# Substitutions in a minibinder against a C_GCAxxG_C_C family protein

The target is a C_GCAxxG_C_C family protein from *Dorea formicigenerans*.

Target sequence: MTYYKGKGMNCAETTLLAANEAWNLEIPEDSIKLMGGFGGGMGSGNVCGAISGGIAALSYRFVKETGHKSPELMKYVKEYVLSVQKEMGSINCRDLHIQYATAEEKCYPTIEQIVKILDQIYKAACYELNNDNILKDAP

Starting binder: QFGPDDPENDYGDYMLAAAVAILKLRRRWDRRGGDPDSPEYRREQRRAVREAIERARRAARARRRARAG

Computed backbone of the complex, before any changes:
Amino acid sequence: MTYYKGKGMNCAETTLLAANEAWNLEIPEDSIKLMGGFGGGMGSGNVCGAISGGIAALSYRFVKETGHKSPELMKYVKEYVLSVQKEMGSINCRDLHIQYATAEEKCYPTIEQIVKILDQIYKAACYELNNDNILKDAP
Amino acid sequence: QFGPDDPENDYGDYMLAAAVAILKLRRRWDRRGGDPDSPEYRREQRRAVREAIERARRAARARRRARAG
């Protein structure tokens, strides 16, 4: 994997890259730069970058034309964010760091759990749209 | 804080390794019809994540040795 180069990527970049690789999304590598400002809870300890990166992955997979014309996307984004809130107690980097981070593991447990939730949402979305004609332009 | 040689530069690689391991294991598991709520899945997931992070840590150490040489 070419991404293991010590580039200092944040959790938003890493989550989007991971989904890109595992789901074969074919997101251009240069587009990952769009996530740069989402690290550290958007630099402020607010929404966790793993959540933001996951939303970016869902957007790339499910937006056909624009977000406003993709109501199924907003359903899955809502379920993703609410599931993280329910299962982990917060969506904010500040709170998640306090509750889950350790000196040795840092944010690994947080990233692991958020990515598991992301994957559940993705699987459910794919299953519910199993006709593929909703996820793609008609063949 | 994250200059070119800062060990924290490798942290992104570790997070990436964990995330990829989780997502790829789940796809394999689903293809086999496995139960993602099973203790077996959780055990396999922890193993896959641990192995992936160890590989990323080995790569980071190799980069440091190459720069020192």

All structures and binding effects here are computed rather than measured, with each variant judged by how a model scores its interface.

## The first helix and the connecting loop

Variant 1. What does p.Asp13Met, in the binder's first helix, do to the starting design?

Result: The variant is predicted to bind worse. Asp13 rests against target Tyr4 and hydrogen-bonds to the backbone of target Lys5 and Gly6. With methionine, the model cannot place the binder reliably, plausibly because a nonpolar side chain cannot replace those bonds. The start remains the incumbent, the best design so far and the basis for the next variant.

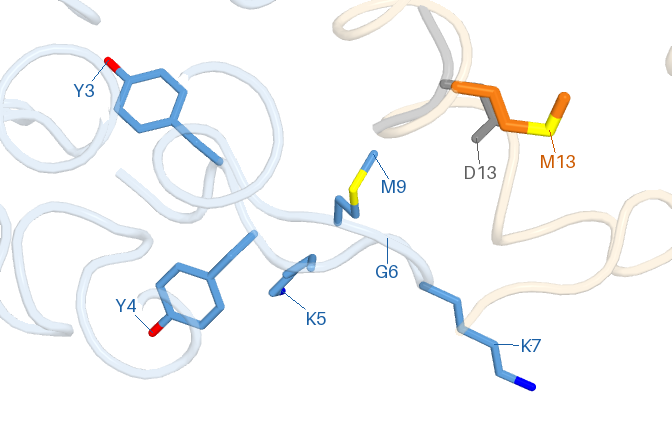
p.Asp13Met, with the old side chain in gray, the new one in orange, and target residues including Tyr4, Lys5 and Gly6 in blue. These views use one predicted model apiece and draw its polar contacts as dashes; the discussion ignores those that don't recur across predictions.

Variant 2. How does p.Pro36Leu, in the loop between the binder's helices, fare?

Result: Computed binding goes up sharply, and Leu36 is carried forward. Proline has no persistent target contact, and leucine only grazes target Lys123, while binder Ala19, Arg27 and Gln45 lose some packing. These contacts do not explain the gain, though removing a rigid proline may let the loop settle differently.

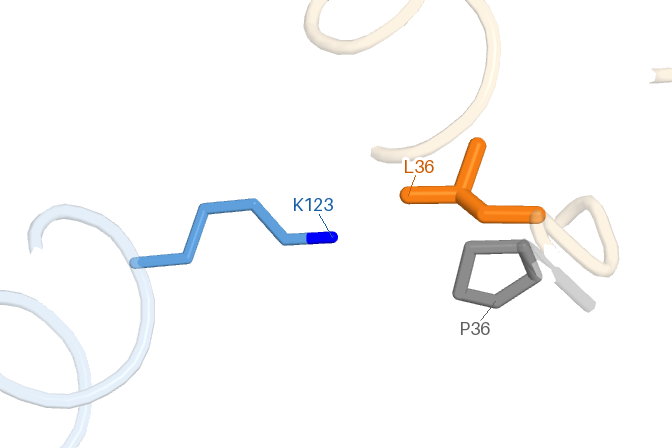
p.Pro36Leu beside target Lys123.

Variant 3. What follows from p.Val20Phe, midway along the first helix?

Result: It is predicted to destabilize the complex greatly. Val20 sits against target Ala18, and phenylalanine yields no dependable arrangement of the chains. An aromatic ring probably needs more room than this spot against a target helix offers.

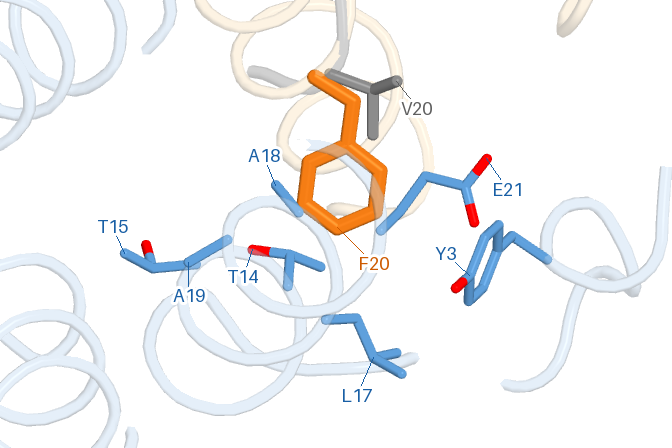
p.Val20Phe overlaid on the earlier design's pose, near target Leu17, Ala18 and Glu21.

Variant 4. One turn back, what is the effect of p.Ala17Leu?

Result: This variant is inferior by the score. Ala17 contacts target Tyr4, whereas leucine meets target Met1, and the binder shifts. New contacts appear, including a salt bridge from binder Arg27 to target Asp119, but binder Met15 leaves target Cys11. The larger hydrophobic group may be accommodated at the expense of the overall fit.

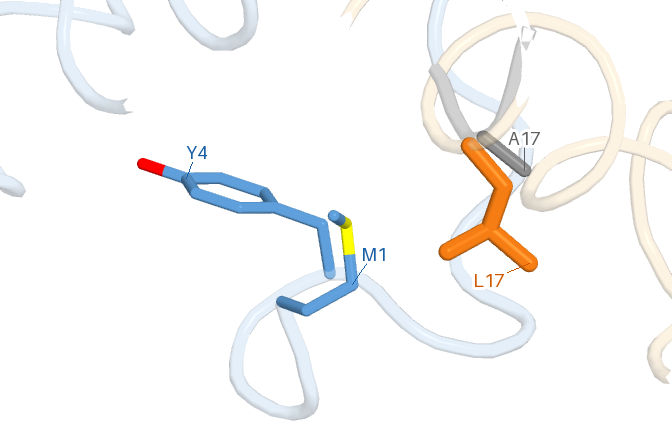
p.Ala17Leu with target Met1 and Tyr4.

Variant 5. How does p.Asp13Trp compare with the incumbent?

Result: Computed binding goes down steeply. Where aspartate bonds to the backbone of target Lys5 and Gly6, tryptophan leaves the binder's placement uncertain. A bulky indole seems a poor substitute for a small hydrogen-bond acceptor beside this loop.

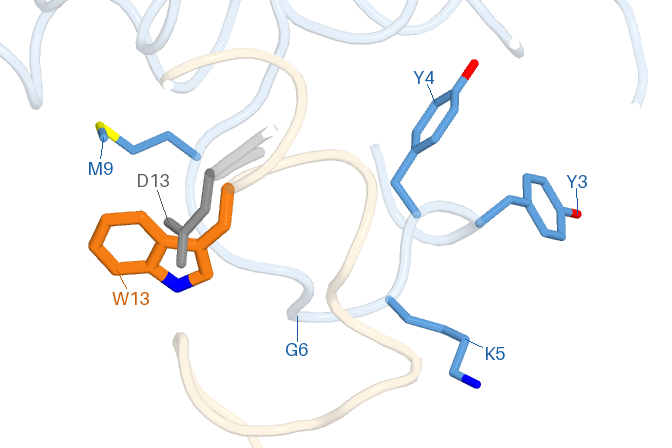
p.Asp13Trp near target Tyr4, Lys5 and Gly6.

Variant 6. What happens with p.Ile22Tyr, further along the first helix?

Result: The substitution is predicted to be very harmful. Ile22 lies against target Glu112 and Val115, and the tyrosine variant has no trustworthy docked structure. This helical surface likely suits a compact aliphatic group better than a long ring with a polar tip.

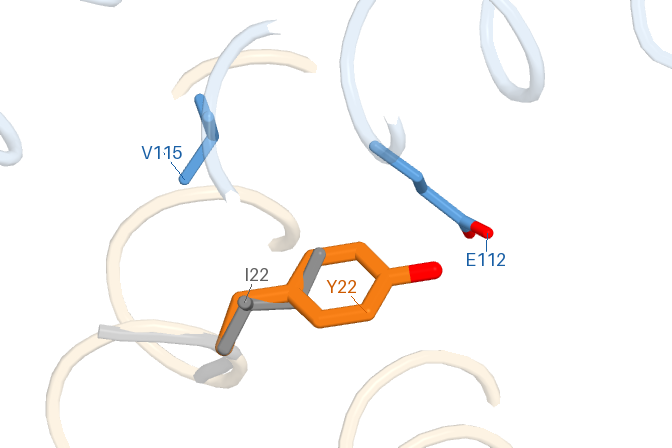
p.Ile22Tyr superimposed on the earlier design's pose, with target Glu112 and Val115.

Variant 7. How does the complex respond to p.Arg26His, on the next turn?

Result: The variant is predicted to bind far worse. Arg26 touches target Asp119 and forms a salt bridge with it, despite the nearby positive charge of target Lys123. Histidine gives no reliable placement. Being shorter and mostly neutral, it presumably cannot maintain the ion pair.

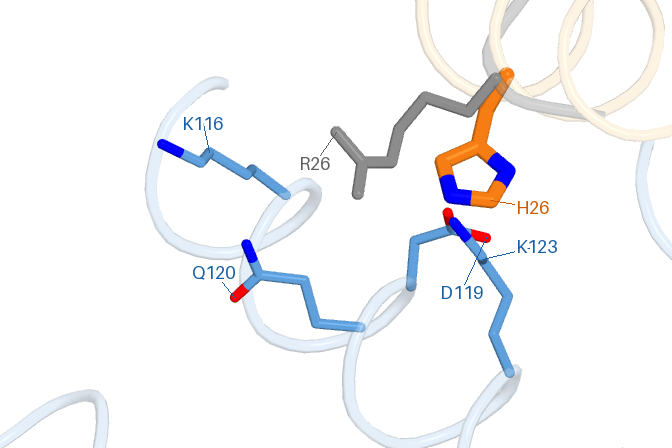
p.Arg26His laid over the earlier design's pose, near target Lys116, Asp119 and Lys123.

## The second helix and the patch around target Tyr4

Variant 8. What does p.Ala56Ile do in the binder's second helix?

Result: Computed binding goes down. Neither side chain engages the target steadily, but binder Tyr11 loses its hydrogen bond to the backbone of target Cys107. The cost appears indirect, perhaps from added bulk altering how the binder's helices sit together.

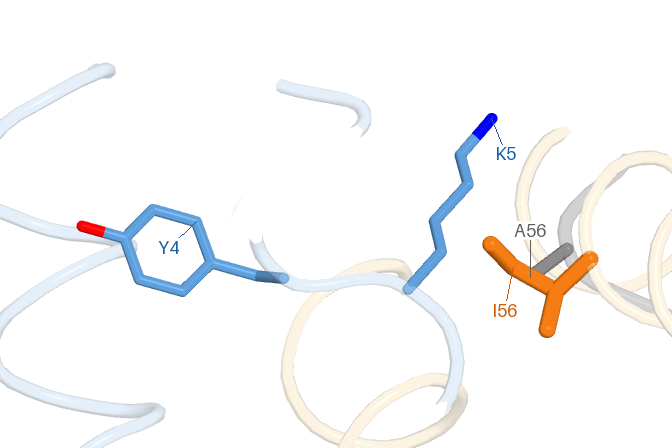
p.Ala56Ile with target Tyr4 and Lys5.

Variant 9. Back in the first helix, where does p.Ala17Ile rank?

Result: By the score, it is inferior to the incumbent. Isoleucine gives up alanine's contact with target Tyr4 and finds no lasting replacement. As with leucine, binder Met15 parts from target Cys11, and gains elsewhere, including the bridge from binder Arg27 to target Asp119, apparently do not compensate. Branched hydrophobic groups seem ill suited here.

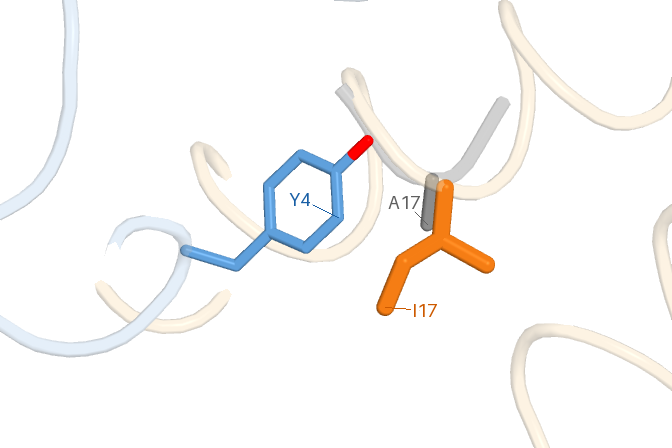
p.Ala17Ile beside target Tyr4.

Variant 10. What is expected of p.Asp13Ile?

Result: It is predicted to destabilize the complex severely. Isoleucine merely brushes target Tyr4, Gly6 and Met9, and aspartate's hydrogen bonds to the target backbone disappear, although binder Arg27 gains the bridge to target Asp119. Methionine, tryptophan and isoleucine differ in shape but all lack a carboxylate, which suggests that this group is what matters.

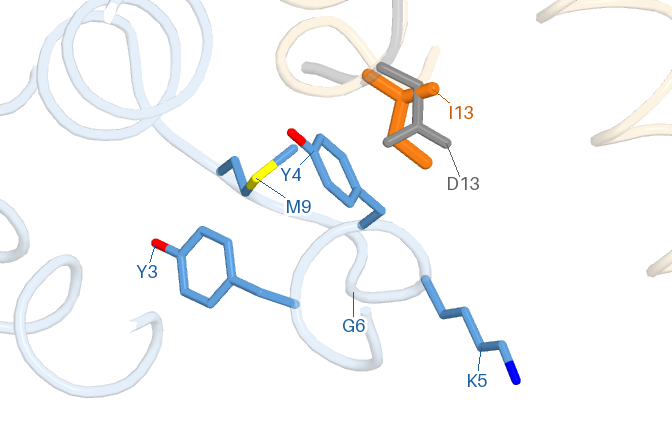
p.Asp13Ile near target Tyr4, Gly6 and Met9.

Variant 11. What difference does p.Ala17Arg make?

Result: It is predicted to be harmless, with no clear advantage, so Ala17 stays. Arginine trades the contact with target Tyr4 for a salt bridge to target Glu21. Meanwhile, binder Leu16 and Lys24 lose packing against target Thr14 and Glu21, respectively. Size alone therefore cannot explain the leucine and isoleucine results; a flexible chain that finds a charged partner may offset its own cost.

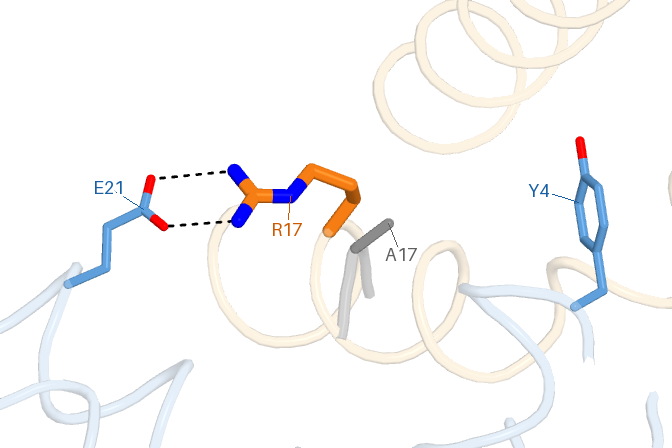
p.Ala17Arg with target Tyr4 and Glu21.

Variant 12. How does p.Arg57Tyr, in the second helix, affect the prediction?

Result: Computed binding is essentially unchanged, and the incumbent stands. Neither residue holds a contact with the target. Binder Gln45 gains a hydrogen bond to target Glu112, with no evident benefit.

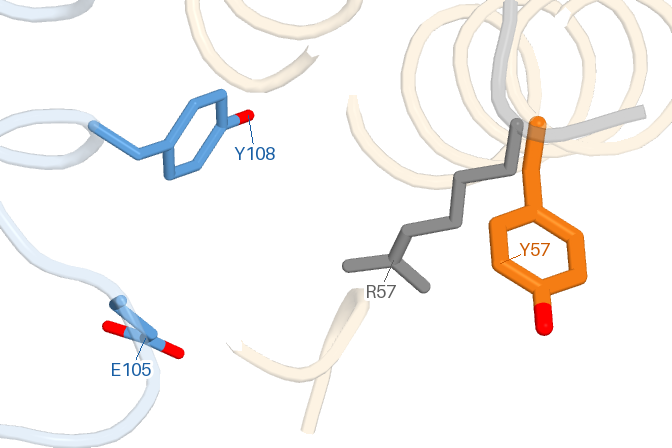
p.Arg57Tyr with target Glu105 and Tyr108.

Variant 13. What comes of p.Tyr41Phe, early in the same helix?

Result: The substitution is predicted to be helpful, and Phe41 joins Leu36 in the incumbent. Neither ring is in steady contact with the target, though binder Asp13 now also rests against target Lys5. Removing the hydroxyl may adjust the binder's internal packing, but the contacts do not establish a cause.

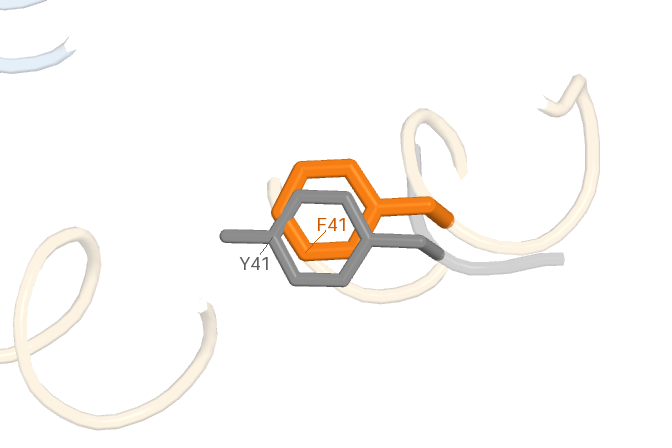
p.Tyr41Phe, with no target residue near enough to be drawn.

## The binder's N-terminal region

Variant 14. What is the consequence of p.Met15His in the first helix?

Result: This variant is far inferior by the score. Met15 nestles against target Tyr108 and Ile111. Histidine keeps Ile111 but exchanges Tyr108 for target Cys107, and the backbone hydrogen bond between binder Asn9 and target Gly8 is lost. The site probably favors a pliable nonpolar chain over a rigid polar ring.

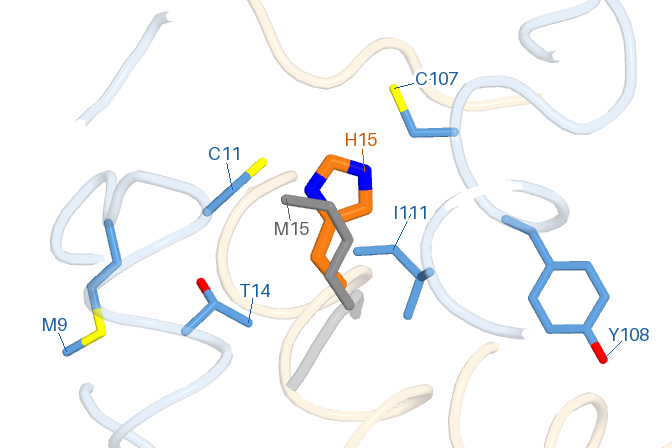
p.Met15His among target residues including Cys107, Tyr108 and Ile111.

Variant 15. How does p.Glu8Pro, near the start of that helix, perform?

Result: The variant is predicted to bind better and becomes the incumbent. Glu8 forms a salt bridge with target Lys106 in the starting design, but by this stage it has no regular target partner, and proline has none either. Instead, binder Phe2 gains packing against target Lys106, and binder Asn9 against target Lys7 and Gly8. Proline often fits the beginning of a helix and may hold these neighbors in position.

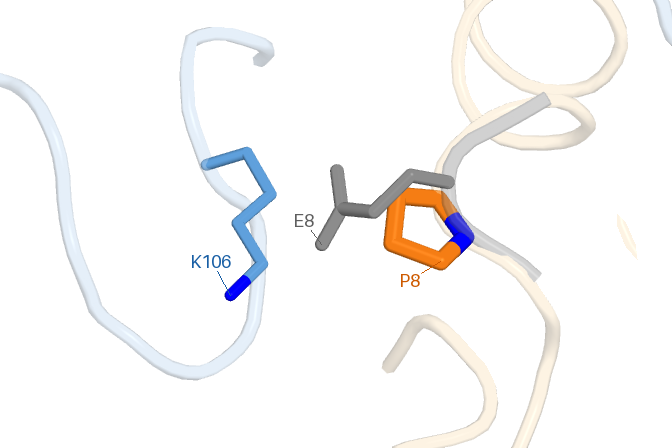
p.Glu8Pro near target Lys106.

Variant 16. What does p.Phe2His do in the binder's N-terminal loop?

Result: It is predicted to be harmful, so Phe2 stays. Phenylalanine lies along target Glu105 and Lys106, while its backbone hydrogen-bonds to that of target Glu104. Histidine retains none of this, and the binder shifts: its Ala18 and Val49 leave target Tyr108, and its Leu23 leaves target Trp23. The more hydrophobic ring may help anchor this end of the binder.

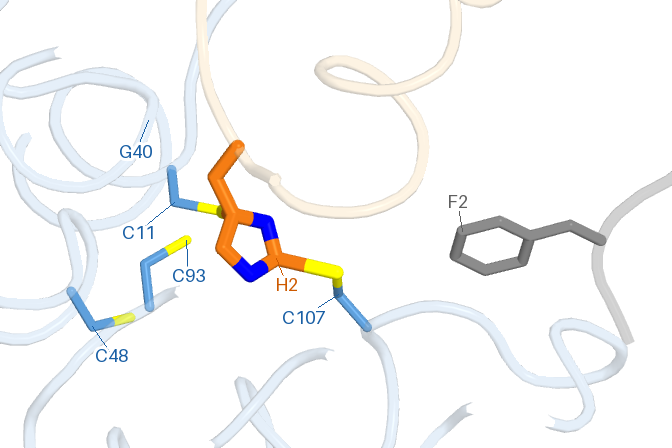
p.Phe2His, with the old binder overlaid on the new pose and target Cys11, Gly40, Cys48, Cys93 and Cys107 drawn.

## The interface as a whole

The best design overall is variant 15, carrying p.Glu8Pro+p.Pro36Leu+p.Tyr41Phe, and it is predicted to bind far better than the start.

Final binder: QFGPDDPPNDYGDYMLAAAVAILKLRRRWDRRGGDLDSPEFRREQRRAVREAIERARRAARARRRARAG

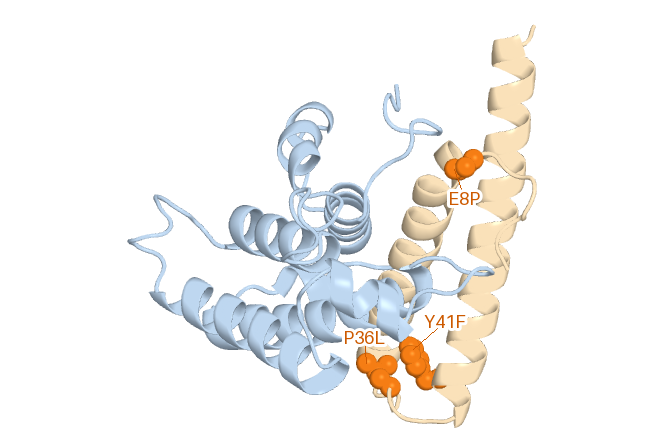
The final complex, with the target in pale blue, the binder in pale orange, and the substituted side chains Pro8, Leu36 and Phe41 as orange spheres.

The predictions favor a binder whose first helix carries most of the interface with aliphatic side chains: flexible Met15 against target Ile111, compact Val20 against target Ala18, and Ile22 against target Val115. Binder Leu16 and Leu23 extend this surface, though neither is varied here. Polar anchors flank it, with Asp13 bonding to the target backbone at Gly6 and Arg26 pairing with target Asp119. At the binder's N-terminus, Phe2 supplies a hydrophobic ring for the target loop around Lys106.

The predictions disfavor large rings at binder positions 20 and 22, hydrophobic replacements for Asp13, branched hydrophobic groups at 17, and histidine at 2, 15 or 26. They favor keeping the direct contacts while placing proline at 8, leucine at 36 and phenylalanine at 41, residues that have little or no contact with the target and probably act through the binder's own shape.